Side-chain swaps in a minibinder against Thioesterase III

A tyrosine on Thioesterase III sits at the end of an exposed β-strand, next to a helix, and an 85-residue minibinder was modelled against this surface. A script made one swap at a time, each on the best design so far. All structures and outcomes here are computed predictions, and none has been checked by experiment.

Target sequence: MSLSSVQLRVRGYHLDGYGHVNNARYLEFMEEGRWAFFDEHPSLMKELHDAGRAFVVVNLNIDYRAAAVQGDDLVIMTGIVEVGERSAICHHQIRRKDGQLVAKADLTFVLLDIRANKASPIEGHVRDTLASLTVEKSVFAD

Starting binder: SLLREIRDLAPDEILVRIVMESRDDDALLEAVSAGLDAARAKFGPDVDIRVVFDITPGTYRDEDGRIRDVYIYEVRARPLTPEEQ

Here is the predicted structure of the unmutated complex.
Amino acid sequence: MSLSSVQLRVRGYHLDGYGHVNNARYLEFMEEGRWAFFDEHPSLMKELHDAGRAFVVVNLNIDYRAAAVQGDDLVIMTGIVEVGERSAICHHQIRRKDGQLVAKADLTFVLLDIRANKASPIEGHVRDTLASLTVEKSVFAD
Amino acid sequence: SLLREIRDLAPDEILVRIVMESRDDDALLEAVSAGLDAARAKFGPDVDIRVVFDITPGTYRDEDGRIRDVYIYEVRARPLTPEEQ
Repeated sequence: MSLSSVQLRVRGYHLDGYGHVNNARYLEFMEEGRWAFFDEHPSLMKELHDAGRAFVVVNLNIDYRAAAVQGDDLVIMTGIVEVGERSAICHHQIRRKDGQLVAKADLTFVLLDIRANKASPIEGHVRDTLASLTVEKSVFAD
Repeated sequence: SLLREIRDLAPDEILVRIVMESRDDDALLEAVSAGLDAARAKFGPDVDIRVVFDITPGTYRDEDGRIRDVYIYEVRARPLTPEEQ
């Protein structure tokens, strides 16, 4: 799947003392979105593991647009929007069921060679797979 | 952490910096949450906020004068400009 979609309802344990979702929870929701996305591609993840490589986050750019409160139903959408030579960009959007944007983020990750502790080129089958999954950001709004 | 600070980087931008000897997912969450909380306190609850986060390798001189290899977690939080909205 080129996009993952995770639904969750905000519960009391998500909230800060003001009744809004704790800011750290949005990052956890996005991480759940990435797990849901890559769970659809186990052969890719096995290939990376067998080659001693892993995706590592190096940059995150988040816009917080609205607070979520207890009882809100949220949808977390996740997908790849760019594949460069050594890095790729994962995009997230969190929306209420009525479509209101709560947050959006661009997450830059690199393909780390674990033994060398260095970013490695995204190439070959890994590159082809990520490129085949890449979507335009406009897909998240539509 | 070896250092933990929150300060104004500019009149409309807050910096959070955490220095760690190892990668730590909790440090990422703490830094982003602190930056957003501080931005909301300074700029108000109705202002859209952009948070930019980076992890970079670096060095840190401890109180004994020794140099340590570290990871620097930096968050910058600011209001969106009218153009960005």

In the starting model, the binder's third strand paired with the target's strand through backbone hydrogen bonds to L60, I62 and Y64, the tyrosine in question. The binder's first helix lay against target N23, A24 and L27.

1. V52D, in the binder's third strand, was predicted to be harmful. The valine had rested against target N61, whereas the aspartate could not be placed with confidence. Any explanation is therefore tentative, though aspartate generally suits a β-strand less well than valine does.

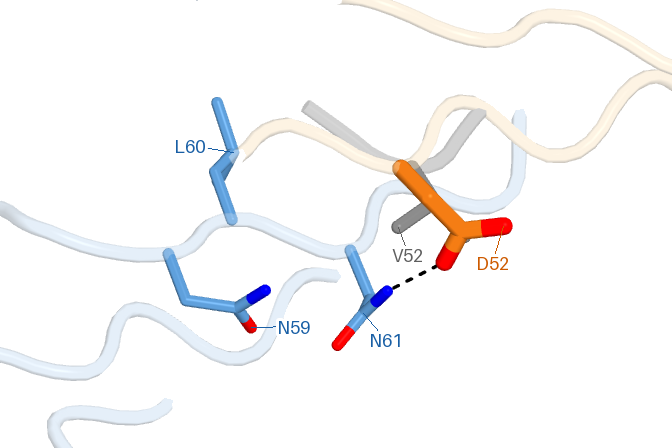
Binder swap V52D, with the old side chain in gray, the new one in orange and target N59, L60 and N61 in blue. Only one of the repeated predictions is pictured each time, with dashes for its possible hydrogen bonds; a bond that most other predictions lack is treated as absent in the text.

2. D48P, in the loop leading into that strand, scored far above the start and was kept. The aspartate had leaned on target R65, and the proline only grazed Y64 and R65, so contacts do not explain the gain. Proline restricts the backbone and may have held the loop in a shape suited to strand pairing.

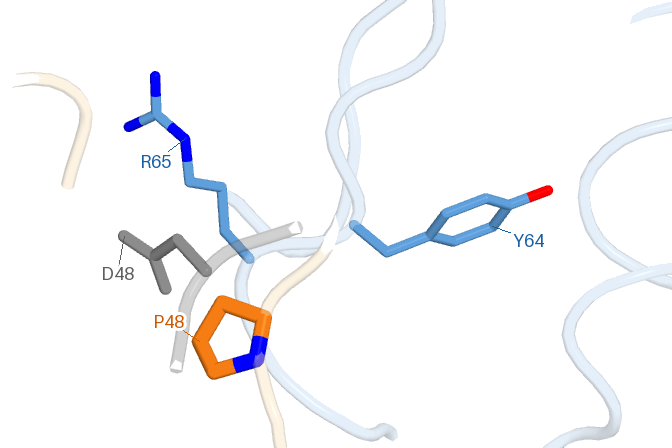
Binder swap D48P beside target Y64 and R65.

3. With D25F, in the first helix, the modelled interaction got stronger, and the swap was carried forward. The aspartate had sat near another negative charge, target E31. Phenylalanine instead lay against target L27, E28 and E31, while binder L28 gained contact with target V57, and binder L29 with target L27 and E28. Relief of repulsion and added nonpolar packing probably both contributed.

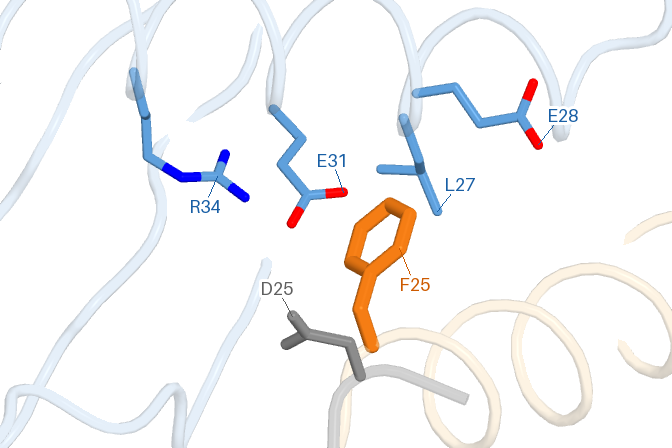
Binder swap D25F with target L27, E28, E31 and R34.

4. P48W sharply decreased predicted affinity, so the proline stayed. By now that proline rested on target R65. Tryptophan did too, and added a hydrogen bond to the arginine's backbone. A large loss despite an extra bond suggests that loop shape mattered more here than direct contact.

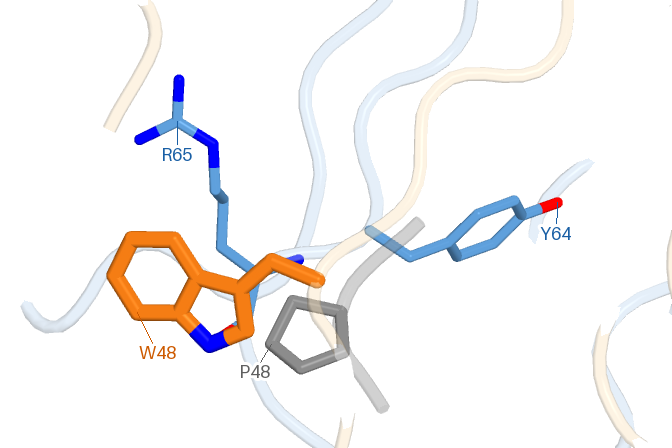
Binder swap P48W beside target Y64 and R65.

5. R50N, in the third strand, was predicted to be harmless, but brought no gain and was not kept. The arginine's salt bridge with target D63 gave way to hydrogen bonds with target N61, D63 and the backbone of I62. These neutral bonds apparently made up for the lost charge pair.

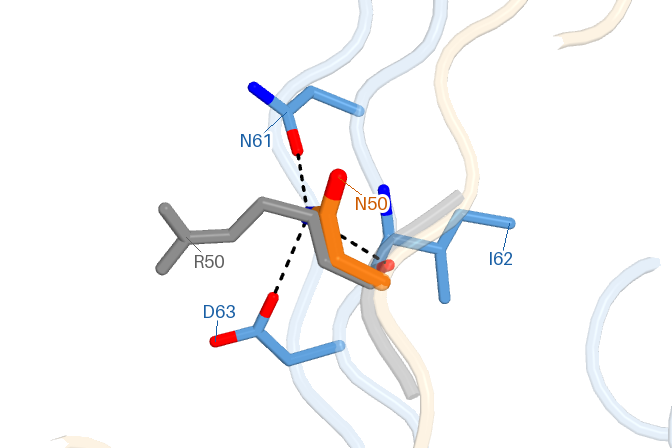
Binder swap R50N opposite target N61, I62 and D63.

6. I49Y scored below the best design so far. Like the isoleucine, the tyrosine on this strand touched target Y64 and bonded to its backbone, and it also reached target N23 with a hydrogen bond. Some contacts appeared elsewhere, but binder L28 left target V57, hinting that the larger ring shifted the fit.

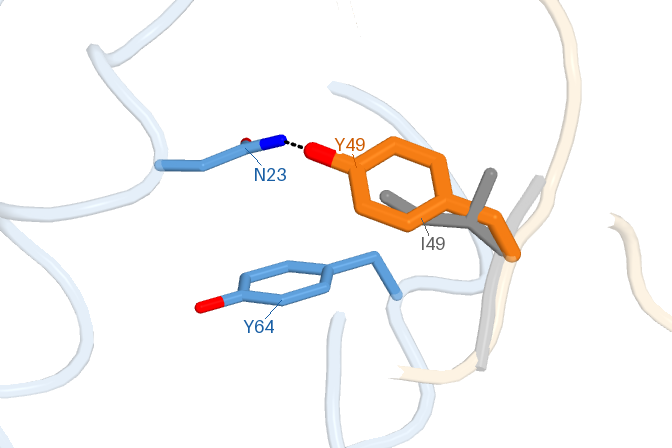
Binder swap I49Y with target N23 and Y64.

7. Predicted affinity hardly moved with R50K, and arginine was retained. Lysine preserved the salt bridge to target D63 and added a hydrogen bond to target N61. One long, positive side chain seemed to serve as well as the other.

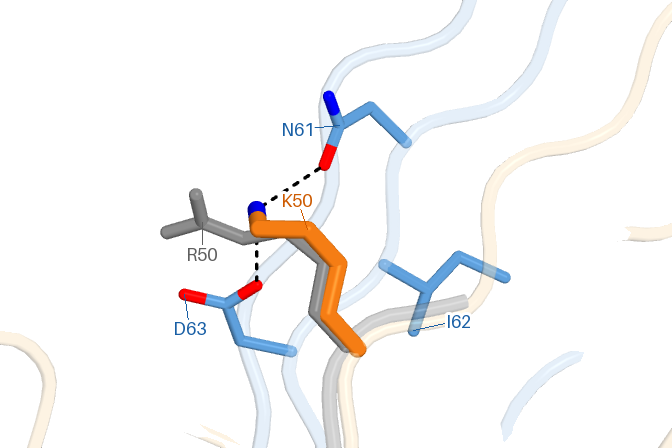
Binder swap R50K opposite target N61, I62 and D63.

8. E84Y, in the binder's C-terminal tail, weakened the modelled interaction. Both residues made a backbone hydrogen bond to target R65, so the local contact offers no explanation. Binder L28 did lose touch with target V57, and giving up a negative charge near an arginine may also have cost something.

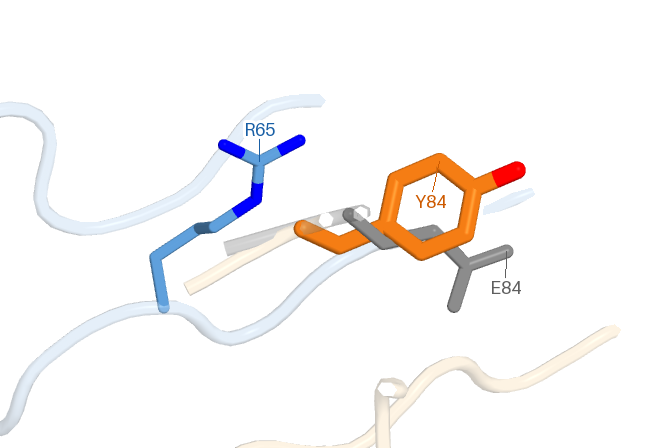
Binder swap E84Y near target R65.

9. The loop swap D46H scored about level with the best design so far and was set aside. Histidine kept the aspartate's hydrogen bond to target H20 and also settled against target Y18 and H20. The added contact between these loops brought no evident benefit.

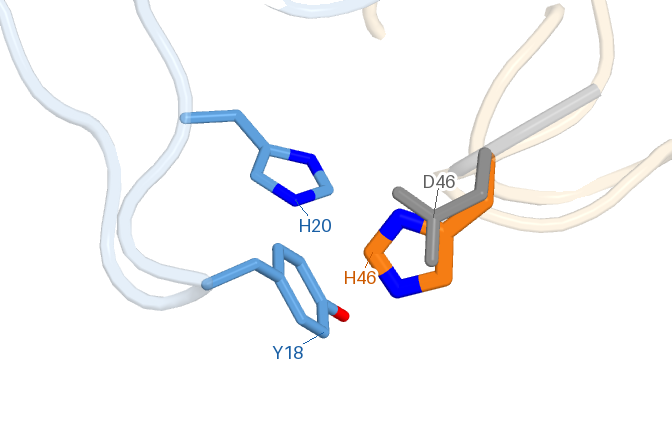
Binder swap D46H with target Y18 and H20.

10. L28Y, in the first helix, was predicted to be harmful. Leucine had fitted against target V57, but tyrosine only brushed V57 and L60, and binder L80 lost its contact with target R65. This nonpolar patch probably suited leucine better than a long, rigid side chain with a polar tip.

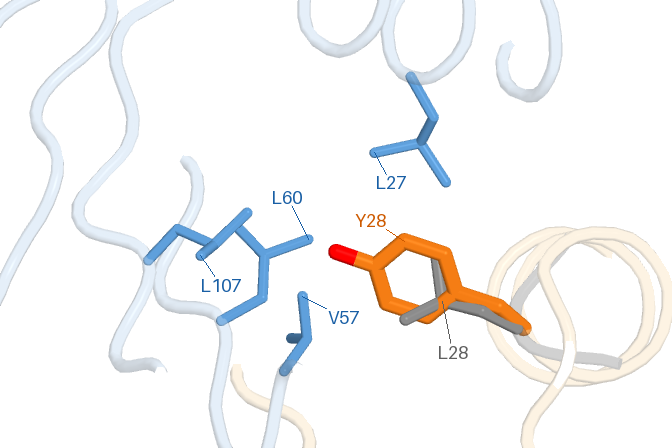
Binder swap L28Y among target L27, V57, L60 and L107.

11. Predicted affinity increased with L36A, further along the helix, and this became the best design so far. Leucine had touched target N23, A24 and Y64, and alanine still reached N23 and Y64. Binder D37 and R40 now formed hydrogen bonds to target N23, although R40 gave up a salt bridge with target D16 and contact with target Y18. The smaller side chain may have given its polar neighbours room to approach the asparagine.

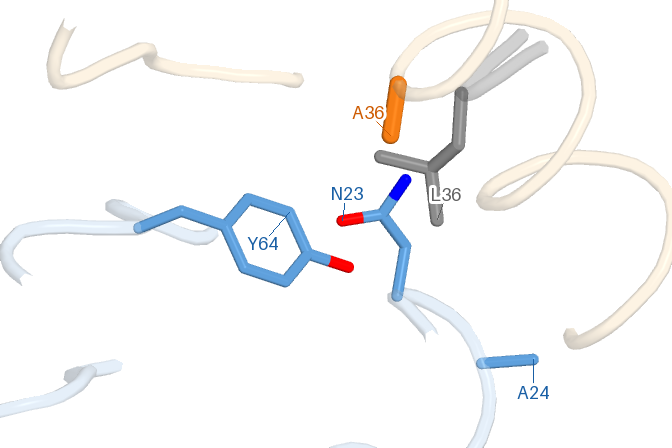
Binder swap L36A with target N23, A24 and Y64.

12. D46T left the modelled interaction essentially unchanged and was not adopted. The aspartate now only skimmed target H20, as did the threonine. Together with the histidine result, this suggests that the loop position contributed little.

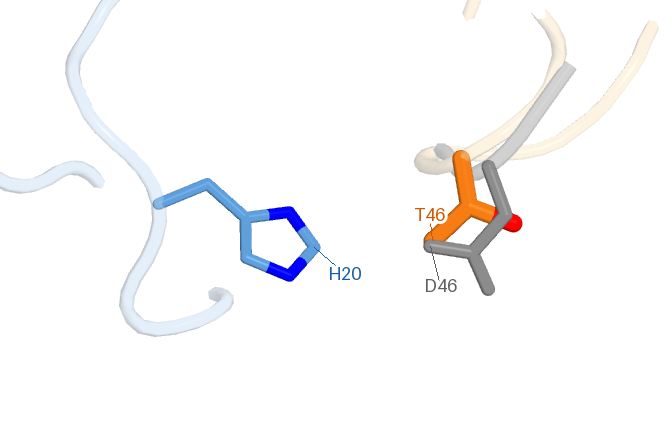
Binder swap D46T near target H20.

13. With V51Y, in the third strand, predicted affinity decreased. Tyrosine retained the valine's backbone bond to target I62 and its contact with target Y64, and added a hydrogen bond to target N23. However, binder D37 lost its own bond to N23, and the helix contacts were rearranged, with binder L29 leaving target L27. The ring may have crowded the space between strand and helix.

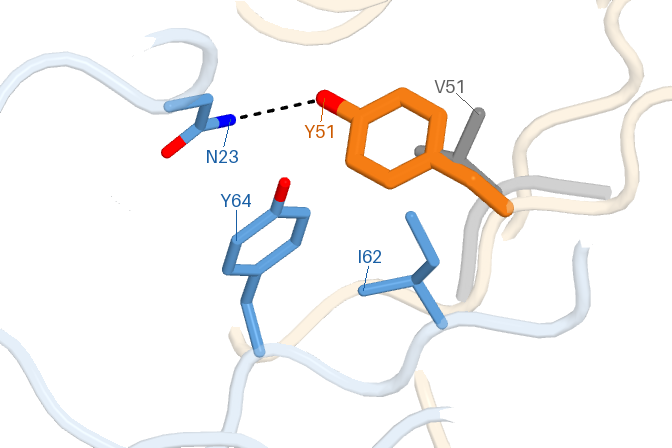
Binder swap V51Y with target N23, I62 and Y64.

14. R50L scored far below the best design so far. The salt bridge to target D63 vanished, and leucine scarcely reached I62 or D63. Binder I55 also came away from target V57, and binder L80 from target D63. Since asparagine and lysine had been tolerated, the likely problem was that leucine's side chain offers no polar bond at all.

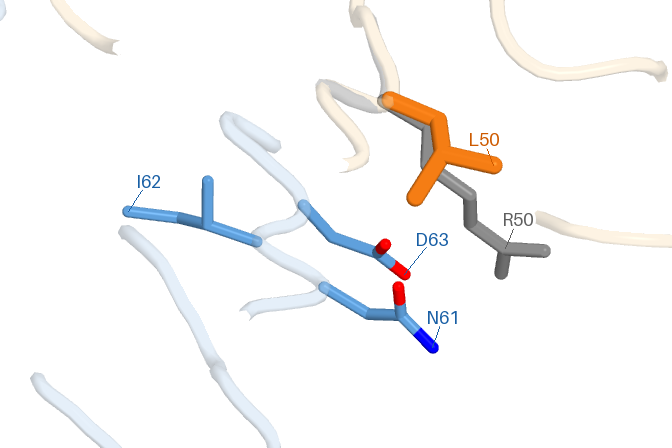
Binder swap R50L opposite target N61, I62 and D63.

15. R50K, now tried on the design carrying L36A, was again predicted to be harmless, with no gain to carry forward. Lysine kept the bridge to target D63 and bonded to target N61. It also avoided the arginine's close approach to the positive target R65, to no apparent advantage.

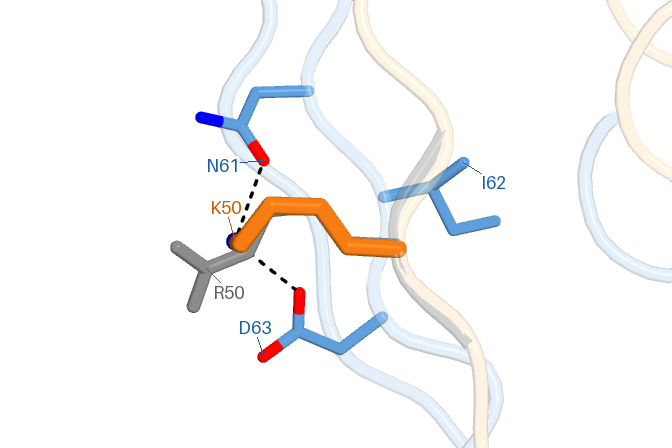
Binder swap R50K with target N61, I62 and D63.

16. The modelled interaction got weaker with L29F, in the first helix. Leucine had nestled among target A24, L27 and E28, whereas phenylalanine traded L27 for R25. Binder D37 and R40 both lost their bonds to target N23, with R40 returning to target D16 and Y18, and binder L28 left target V57. The bulkier ring seems to have nudged the helix out of place.

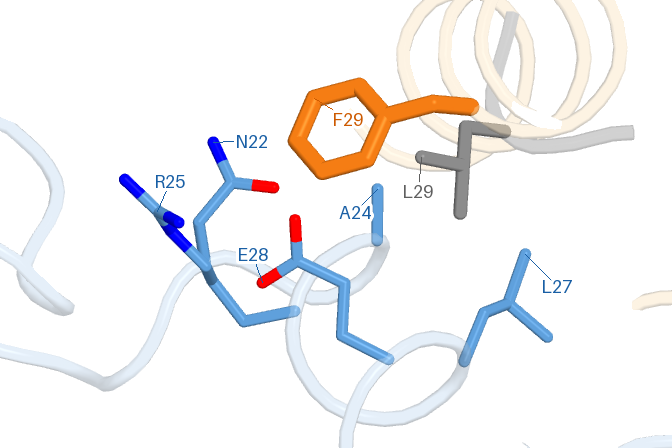
Binder swap L29F among target N22, A24, R25, L27 and E28.

17. I49M was predicted to be harmful. Methionine made the same backbone bond and side-chain contact with target Y64 as isoleucine, so the contacts leave the loss unexplained. As tyrosine also lost here, the position may favor a compact, β-branched residue that supports the strand.

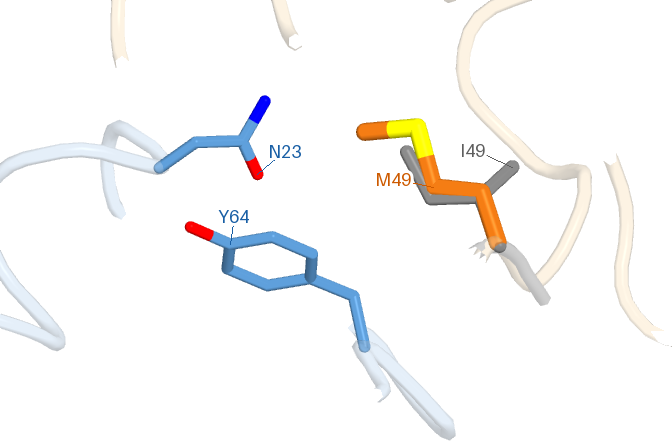
Binder swap I49M with target N23 and Y64.

18. R23E, in the loop before the first helix, brought a large decrease in predicted affinity. Arginine had lain against target V56, but glutamate made only glancing contact with V56 and V57, and binder I55 lost its packing against target V57 and V58. Arginine's long hydrocarbon stem can cover a nonpolar surface, which the shorter, acidic side chain probably did less well.

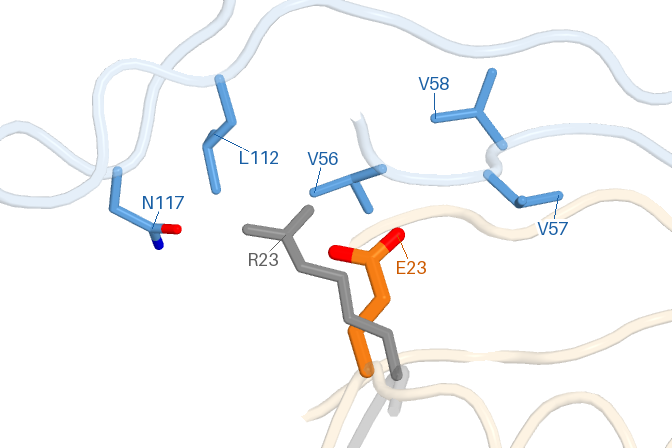
Binder swap R23E with target V56, V57, V58, L112 and N117.

The best design overall was D25F/L36A/D48P, from trial 11. It scored far above the start, and its interface was predicted with confidence.

Final binder: SLLREIRDLAPDEILVRIVMESRDFDALLEAVSAGADAARAKFGPDVPIRVVFDITPGTYRDEDGRIRDVYIYEVRARPLTPEEQ

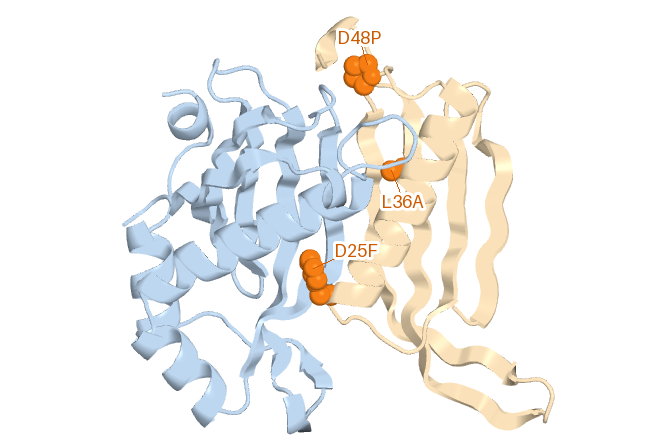
The whole final complex, with the target in pale blue, the binder in pale orange and the side chains changed by D25F/L36A/D48P as orange spheres.

Against this target, the predictions favor a binder strand that pairs with the exposed edge, with binder I49, V51, F53 and I55 bonded to the backbones of target Y64, I62, L60 and V58. They favor compact, β-branched residues at binder positions 49, 51 and 52, proline at 48, and a polar partner for target D63 at 50, where arginine, lysine and asparagine all served.

On the binder's helix, the models prefer phenylalanine to aspartate at 25, leucines at 28 and 29, and a small alanine at 36, with D37 and R40 bonding to target N23. In the loops, they favor keeping binder R23 and E84, while position 46 is tolerant. They argue against acidic residues at binder positions 23, 25 and 52, leucine at 50, and large aromatic rings at 28, 29, 48, 49 and 51, even where the ring brings an extra hydrogen bond.